# Mutating an antibody Fv against a clostridial AraC family regulator

The target is an AraC family transcriptional regulator from Clostridia.

Target sequence: MTQYFSQQTELIKEIHQQLTEHLDQRFTIAELSKQYLINTSTLKEIFKAVYGQPIATYMKEFRVRQAMKLLRETDASIADIANQVGYETQGKFSKAFKDVVQVLPTEYRKMQH

Starting Fv, with heavy (HC) and light (LC) chains each numbered sequentially: VH: EVQLVESGGGLVQPGGSLRLSCAASGFTLVVYEMHWVRQAPGKGLEWVASIDPQIDDTSYADSVKGRFTISADTSKNTAYLQMNSLRAEDTAVYYCARRDLSGGGSLLSKILEYWGQGTLVTVSS VL: DIQMTQSPSSLSASVGDRVTITCRASQSIYNFLAWYQQKPGSAPSLLIYSASTLQSGVPSRFSGSRSGTDFTLTISSLQPEDFATYYCQQGTYGTAWTFGQGTKVEIK

Backbone model:
């Protein structure tokens, strides 16, 4: 039990690293399950236990938090930031950003200066 | 049950150093934004520093920039405040606190839901 | 940086009184303002966030409101356990977090 849980925790940390180091890519639960040889329900359960949220929600907020840092620290265009944090279009990025932050990326950037 | 316990406070001379620890239980510390807030005797609250370990995002109050370093150790579920070049005006009770990201429904809703008991730092010759 | 001006700095009131504390932001922070209570010898505790939303477990005699950049904390009927210092707080602009100066509420 303890040894088995420790092994799953190690795998989930590797999955987290893959997700956060390759933000320009999207990975499905099915793809991760196959790649790491862990069934989808166990992957979801352990990820939520270790990282506090369902994997999709966690990654949406992570991308947005990374974007907020880029908006504060750089003059990169909204389109460039969107692509860096893994959104195909500025429109999809702005919608996700507003859902999580409640203001648009351009509005947020102005608030930081 | 979420708990935060600060330690490492004490008496130190001006120019000295201290490292404060904030041991977390009941949650995975690395997932959350962690803060240090201080309160000089008889005075109000002053924000000192924050860390988001997930994206290596640290921030500091102007009064401590260059002297204080906030960090987190995932293996120990503990946050730290390294305080160097201490001054008399750094004398305060130092609290660690956890930001609640979900409580406001927005990442601009900056709230500190859980606080430790504080640790006293006295800088005196 | 945004300055938070809190008033009054102290007040004396009797049990049962309606108490009002005001916090003014130097520019718009939308509704992203929190109120904390701190009793002597203890850490602060969160009362209200997003200007008017009560934290879980906070008695309904506490309420918060916003009018532009003016924010108000109201205690509708002061109780003995409400003697404390109250702080408003924001962090909407930049990376710095800012607290008001505090309002000490004392029993008369």
């Amino acid at each position: 039990m303890t040894q088995y849980f420790s092994q799953q925790t190690e795998l989930i940390k590797e999955i987290h690293q893959q997700l956060t180091e390759h933000l320009d890519q999207r990975f499905t639960i099915a793809e991760l399950s196959k790649q790491y040889l862990i069934n989808t329900s166990t992957l979801k359960e352990i990820f939520k236990a270790v990282y506090g949220q369902p994997i999709a929600t966690y990654m949406k907020e992570f991308r947005v938090r990374q974007a907020m840092k880029l908006l504060r620290e750089t003059d990169a265009s909204i389109a460039d930031i969107a692509n860096q944090v893994g959104y195909e279009t500025q429109g999809k990025f702005s919608k996700a950003f507003k859902d999580v932050v409640q203001v648009l990326p351009t509005e947020y950037r102005k608030m930081q200066h | 049950e979420v708990q935060l316990v600060e330690s490492g406070g004490g008496l130190v001379q001006p120019g000295g150093s201290l490292r404060l620890s904030c041991a977390a239980s009941g949650f995975t510390l690395v997932v959350y934004e962690m803060h240090w807030v201080r309160q000089a005797p008889g005075k109000g609250l002053e924000w000192v520093a924050s860390i988001d370990p997930q994206i290596d995002d640290t921030s500091y109050a102007d009064s401590v920039k260059g002297r204080f370093t906030i960090s987190a150790d995932t293996s120990k579920n503990t946050a730290y405040l390294q305080m160097n070049s201490l001054r008399a005006e750094d004398t305060a009770v130092y609290y660690c606190a956890r930001r609640d990201l979900s409580g406001g429904g927005s990442l601009l809703s900056k709230i500190l839901e859980y606080w430790g008991q504080g640790t006293l730092v006295t800088v005196s010759s | 940086d945004i300055q938070m001006t809190q008033s009054p700095s102290s007040l004396s009131a009797s049990v049962g009184d309606r108490v009002t504390i005001t916090c003014r932001a130097s520019q718009s922070i939308y509704n992203f303002l929190a109120w904390y209570q701190q009793k002597p010898g203890s850490a602060p505790s969160l009362l209200i966030y997003s200007a008017s939303t009560l934290q879980s477990g906070v008695p309904s005699r506490f309420s918060g409101s916003r009018s532009g950049t003016d924010f108000t904390l109201t205690i509708s009927s002061l109780q003995p356990e409400d003697f404390a210092t109250y702080y408003c707080q924001q962090g909407t602009y930049g990376t710095a977090w800012t607290f008001g100066q505090g309002t000490k509420v004392e029993i008369k």

All structures and binding effects here are computed rather than measured, so they may be mistaken.

## 1. HC L107I and HC L108I

HC L107 rests against target R65, M68, V100 and V101, and HC L108 against target V101, V103, Y108 and M111. (Residues without a chain label belong to the target.) Predicted binding is weaker than for the starting Fv, which remains the baseline.

The pose shifts, HC I107 lacks leucine's backbone hydrogen bond to V100, and HC I108 no longer reaches V103, Y108 or M111. Branching nearer the backbone may fit poorly at one or both positions.

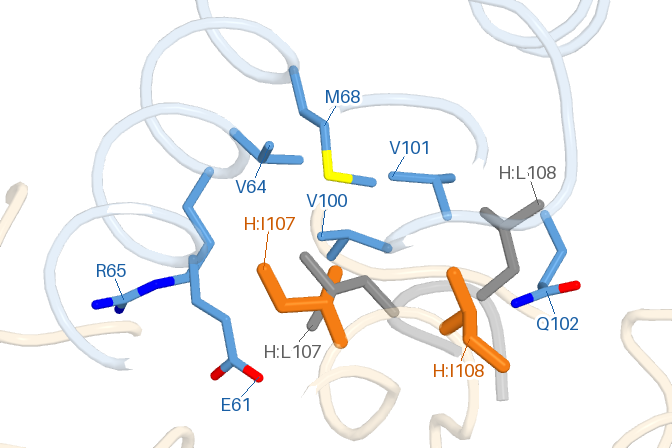
HC L107I and HC L108I near R65, M68 and V100, with old side chains gray, new ones orange and target residues blue. Dashes in these pictures mark polar contacts in a single prediction; the discussion ignores those that don't recur across predictions.

## 2. HC Y32R and LC T92I

HC Y32 has no consistent contact, and LC T92 only grazes M111 and Q112. This mutant is superior by the score and becomes the baseline.

In a shifted pose, HC R32 forms a salt bridge with E61 and a hydrogen bond with Q53, despite repulsive R65 nearby. LC I92 settles against M111. Charge pairing, hydrophobic contact or both could be responsible.

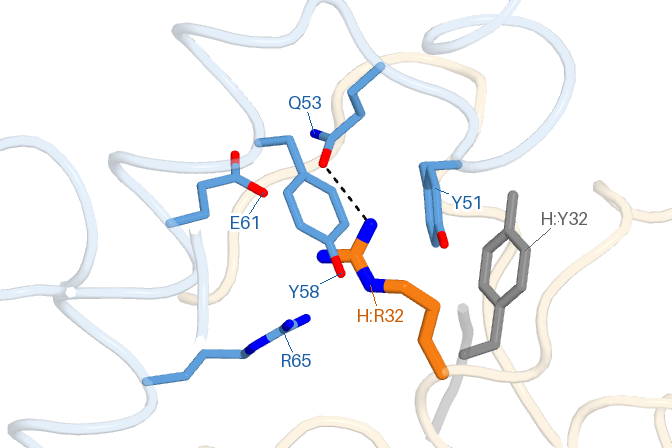
HC Y32R with Q53, E61 and R65.

## 3. HC I55L

HC I55 lies against F62 and R65, and its backbone hydrogen-bonds to K69. Predicted binding is essentially unchanged, so isoleucine stays.

Leucine keeps those contacts and adds Q66, suggesting that either shape fits.

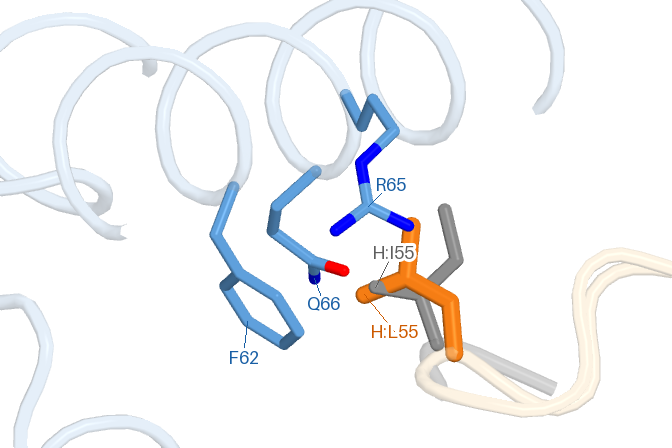
HC I55L beside F62, R65 and Q66.

## 4. HC S102G and LC I92F

HC S102 brushes G52, while LC I92 touches M111. The pair is inferior by the score and is dropped.

HC G102 has no lasting contact. LC F92 still meets M111, but neighboring LC Y93 trades M68 and Y108 for M111. The larger ring may disturb its loop, or glycine may loosen CDR-H3.

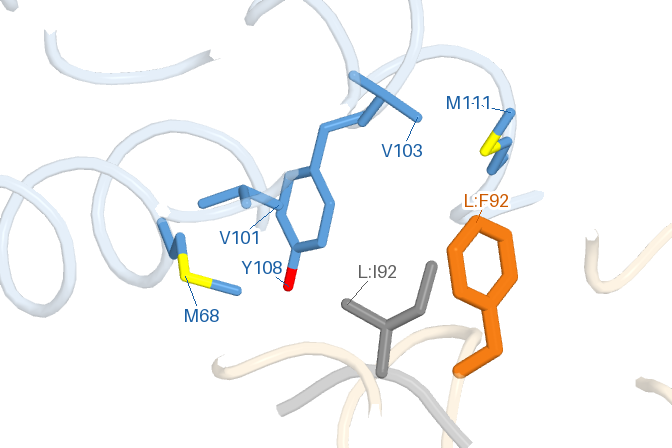
LC I92F among V101, Y108 and M111.

## 5. HC D52E

HC D52, in CDR-H2, forms a salt bridge with R65. Lengthening it gives stronger predicted binding, and the mutation is kept.

HC E52 touches R65 without the salt bridge, so the local contacts do not explain the gain. It may come from CDR-H1, where HC T28 now meets Y51, and HC L29 meets F5 and bonds to the A49 backbone.

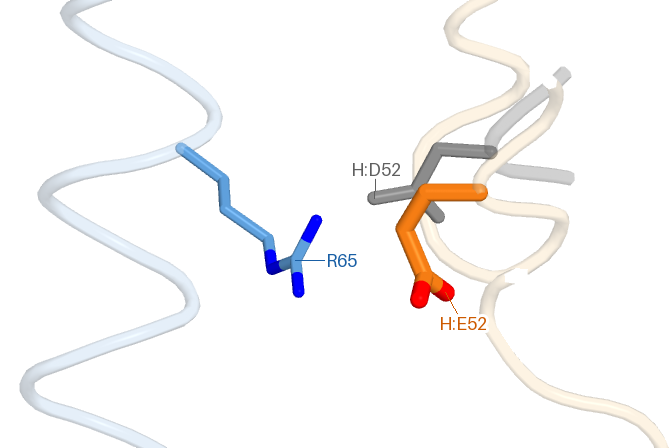
HC D52E next to R65.

## 6. HC L108I and LC Y93F

HC L108 touches V101. LC Y93 leans on R65 and M68 and hydrogen-bonds to R65 and, through its backbone, Y108. By the score the mutant is superior, and both mutations carry forward.

HC I108 moves to Q102, and LC F93 retains only the Y108 bond. With contacts mostly lost, the reason for the improvement is unclear.

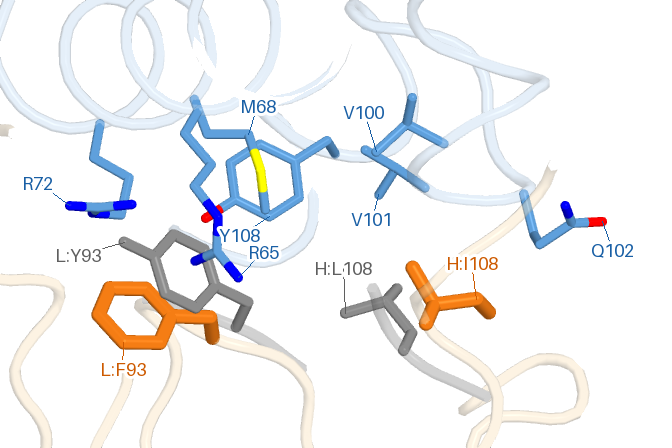
LC Y93F and HC L108I with R65, M68, Q102 and Y108.

## 7. HC V30P and HC R32Y

HC V30 contacts V50 and Y51, pairing backbones with V50. HC R32 engages Y51, Q53, Y58 and E61. Predicted binding is much weaker, and the baseline stands.

The pose moves, HC Y32 finds no stable partner, and CDR-H1 loses its backbone bonds to A49 and V50. Proline has no amide hydrogen to donate, and tyrosine cannot replace the salt bridge, so either could be costly.

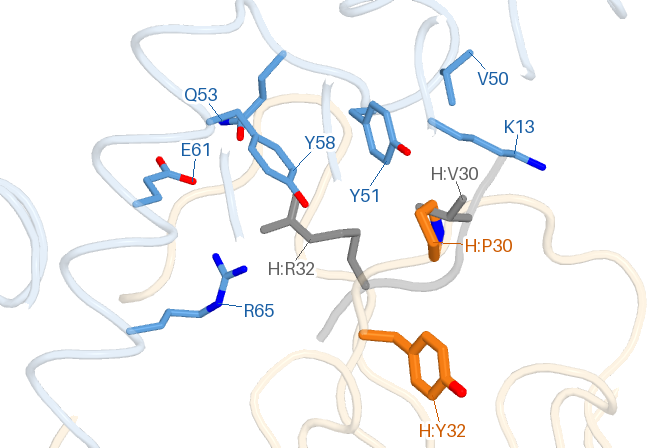
HC R32Y and HC V30P near V50, Y51 and E61.

## 8. HC I108L and LC F32L

HC I108 touches Q102, and LC F32 touches Q102 and V103. The result is superior by the score, making it the new baseline.

The restored HC L108 nestles among E61, R65, M68 and V100, with a backbone bond to V100. LC L32 covers V103 and M111. Leucine did not sit there just before mutant 6, so the changed light chain may help reposition CDR-H3.

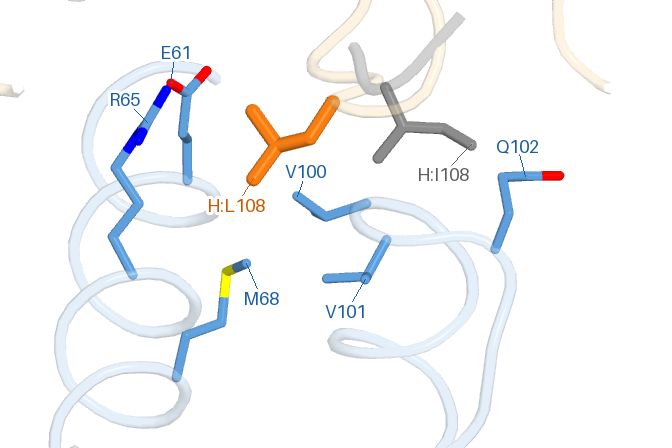
HC I108L with E61, R65, M68 and V100.

## 9. LC L32Y and LC T95Y

LC L32 sits on V103 and M111, and LC T95 also touches M111. This mutant is far inferior by the score and is discarded.

LC Y32 turns to Q102 and LC Y95 to R72. Both leave the hydrophobic surface around M111, perhaps because the rings are too bulky together.

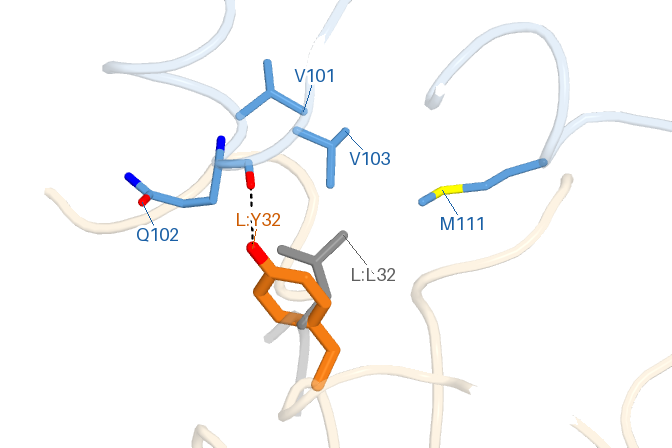
LC L32Y near Q102, V103 and M111.

## 10. HC Q54E and HC G105L

HC Q54 rests on Y51, while HC G105 skims Q53 and T57. Much weaker predicted binding rules the pair out.

HC E54 gains a hydrogen bond to Y58 and a salt bridge to R65, while HC L105 makes no regular contact. However, HC R32 loses its E61 bridge and HC V30 its V50 backbone bond. The new interactions may displace more useful ones.

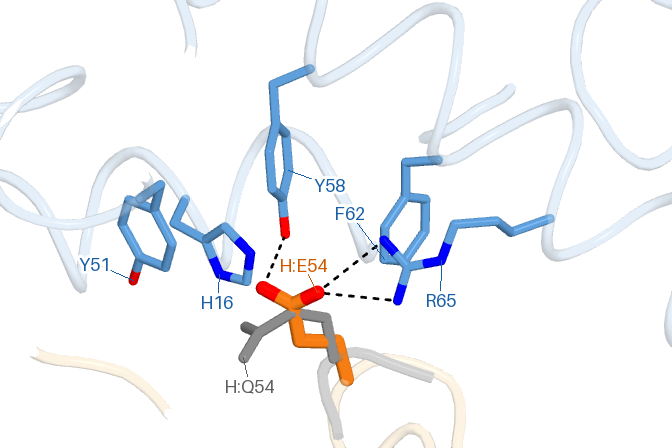
HC Q54E with Y51, Y58 and R65.

## 11. HC I55H and LC T95Y

HC I55 contacts F62, R65, Q66 and K69, and LC T95 contacts M111. The mutant comes out inferior by the score, so neither mutation is kept.

HC H55 adds a hydrogen bond to the F62 backbone, and LC Y95 spreads across R72, Y108, M111 and Q112. Meanwhile HC L29 loses F5 and its backbone bonds to A49 and V50, which plausibly outweighs those gains.

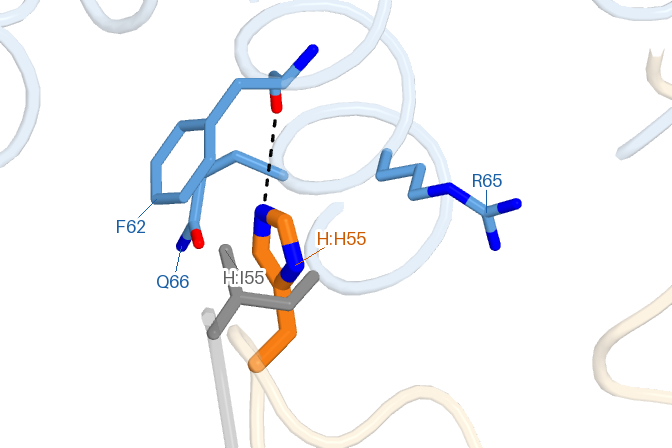
HC I55H beside F62, R65 and Q66.

## 12. HC L29Y and HC S106H

HC L29 touches F5 and V50 and pairs backbones with A49 and V50. HC S106 hydrogen-bonds to E61. Predicted binding is about level, leaving the baseline in place.

HC Y29 keeps F5 and the V50 bond, while HC H106 only grazes D99 and V100. The serine's bond appears dispensable in this combination.

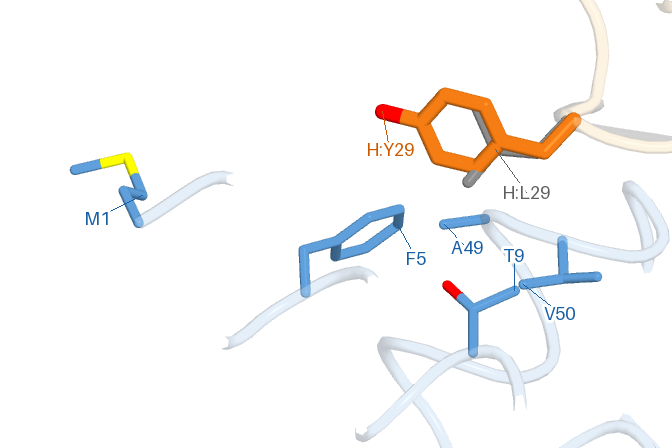
HC L29Y near F5, A49 and V50.

## 13. HC T28Q

HC T28, in CDR-H1, fits against V50, Y51 and G52. With glutamine, predicted binding is far weaker, so threonine stays.

HC Q28 holds no contact, and HC L29 loses F5 and its backbone bonds. This single mutation suggests that compact threonine helps seat the whole loop.

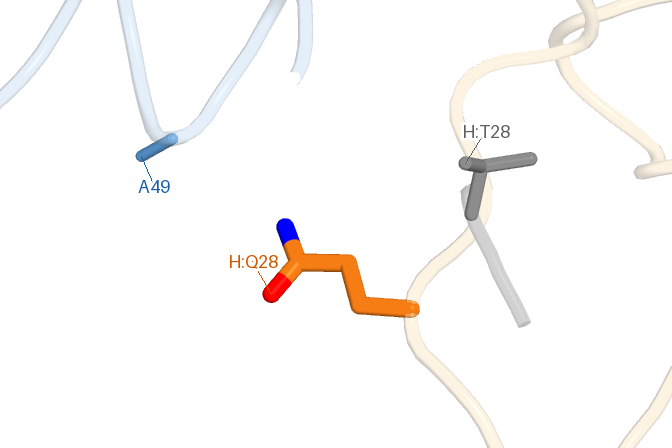
HC T28Q near A49, with the old binder overlaid on the new pose.

## 14. LC L32E and LC G94P

LC L32 covers V103 and M111, while LC G94 lightly brushes R72, Y108 and Q112. The combination is inferior by the score and is set aside.

LC E32 scarcely reaches Q102, LC P94 meets Q112, and the pose shifts at the expense of CDR-H1 contacts. A carboxylate probably suits the nonpolar patch poorly, though proline may also strain CDR-L3.

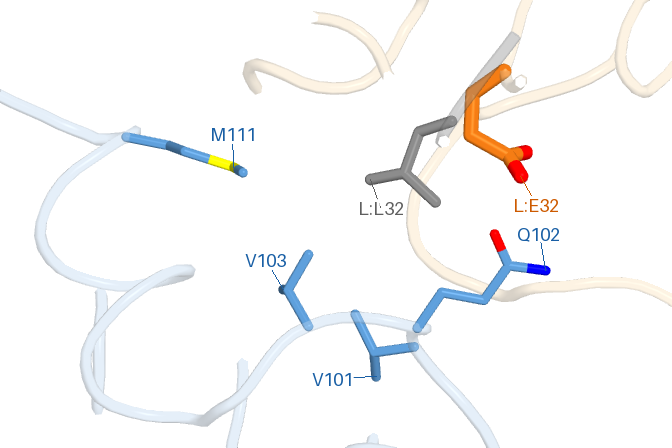
LC L32E with Q102, V103 and M111.

## 15. HC F27L and HC L108Y

HC F27 just reaches A49, whereas HC L108 sits among E61, R65, M68 and V100. By the score the mutant roughly ties the baseline, which is retained.

HC L27 stays peripheral, and HC Y108 loses the leucine's contacts. A new backbone bond from HC L101 to Q53 may compensate, or the leucine may matter less than its contacts suggest.

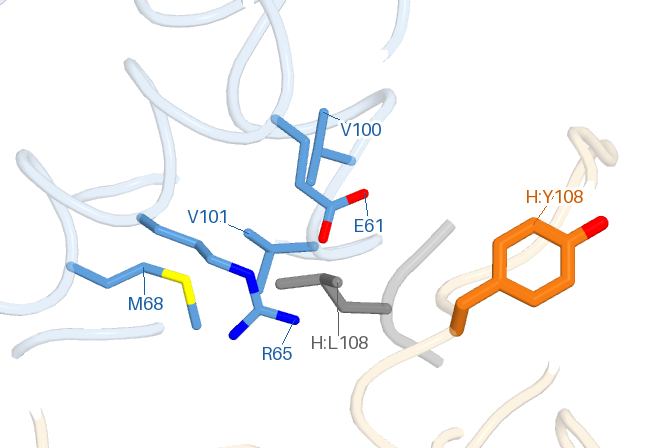
HC L108Y near E61, R65, M68 and V100.

## 16. LC F93R

LC F93, in CDR-L3, hydrogen-bonds to Y108 through its backbone. Arginine makes predicted binding much weaker and is rejected.

LC R93 keeps that bond and adds M68 and Q112, but brings positive charge close to R65. HC E33 and HC E52 stop packing against R65. Repulsion is a likely cause.

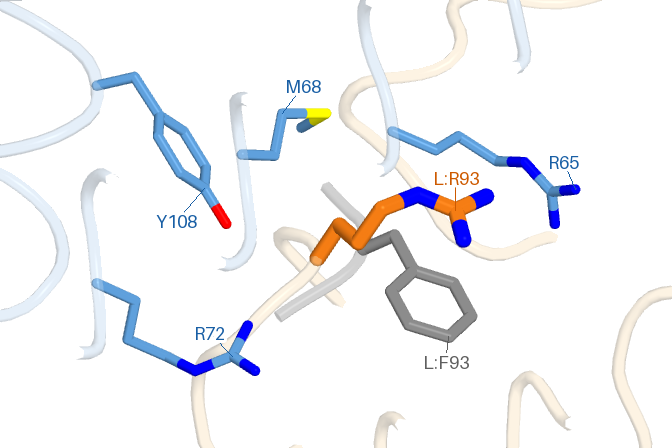
LC F93R among R65, M68, R72 and Y108.

## 17. HC R99A and HC S109F

In CDR-H3, HC R99 forms a salt bridge with E61, and HC S109 touches Q102. The mutant is far inferior by the score, and the baseline holds.

Neither new residue keeps a target contact, the pose changes, and HC L29 loses its hold on F5, A49 and V50. The missing salt bridge is a plausible cause, but phenylalanine's bulk could contribute.

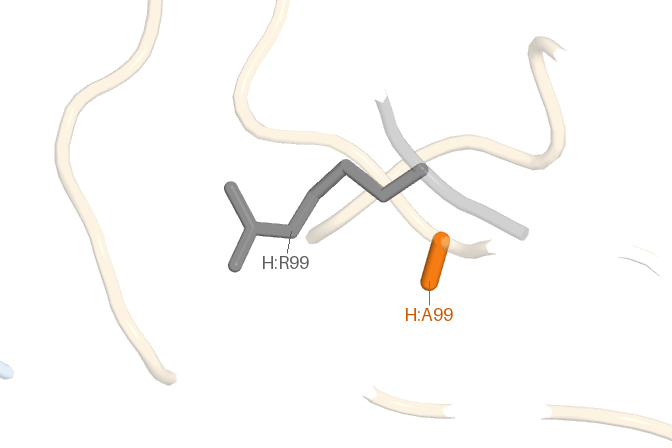
HC R99A, with the old binder overlaid on the new pose and no target residue close enough to draw.

## What this target wants

Mutant 8 is the best design, with far stronger predicted binding than the start and a confidently modelled interface. It carries HC Y32R, HC D52E, LC F32L, LC T92I and LC Y93F.

Final sequence: VH: EVQLVESGGGLVQPGGSLRLSCAASGFTLVVREMHWVRQAPGKGLEWVASIEPQIDDTSYADSVKGRFTISADTSKNTAYLQMNSLRAEDTAVYYCARRDLSGGGSLLSKILEYWGQGTLVTVSS VL: DIQMTQSPSSLSASVGDRVTITCRASQSIYNLLAWYQQKPGSAPSLLIYSASTLQSGVPSRFSGSRSGTDFTLTISSLQPEDFATYYCQQGIFGTAWTFGQGTKVEIK

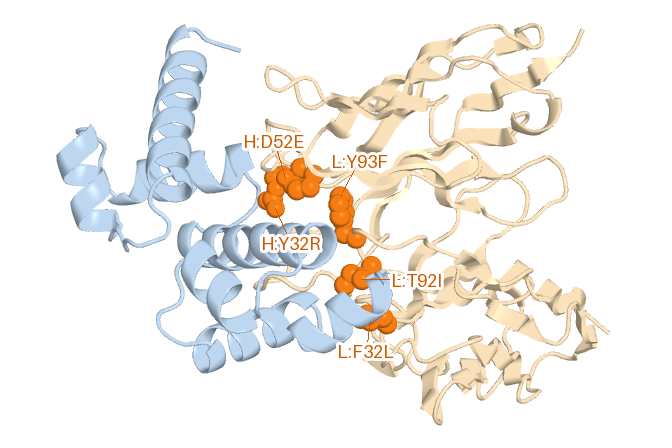
The final complex, with the target pale blue, the binder pale orange and side chains that differ from the start as orange spheres.

The predictions favor CDR-H1 seated along A49 to G52, with compact HC T28 and backbone hydrogen bonds from HC L29 and HC V30. They also favor complementary charges: HC R32 and HC R99 at E61, acidic HC E33 and HC E52 at R65, and the unmutated HC D57 at R72.

Medium aliphatic side chains suit the nonpolar surfaces, with isoleucine or leucine at HC 55 against F62, LC L32 on V103 and M111, and LC I92 on V101 and Y108. HC 108 appears more tolerant. Many of these preferences come from paired mutations and remain tentative.

The predictions argue against arginine at LC 93, glutamine at HC 28 and, less certainly, glutamate or tyrosine at LC 32 and tyrosine at LC 95. Above all, they disfavor gaining local contacts at the cost of the CDR-H1 backbone pairing or the E61 salt bridges.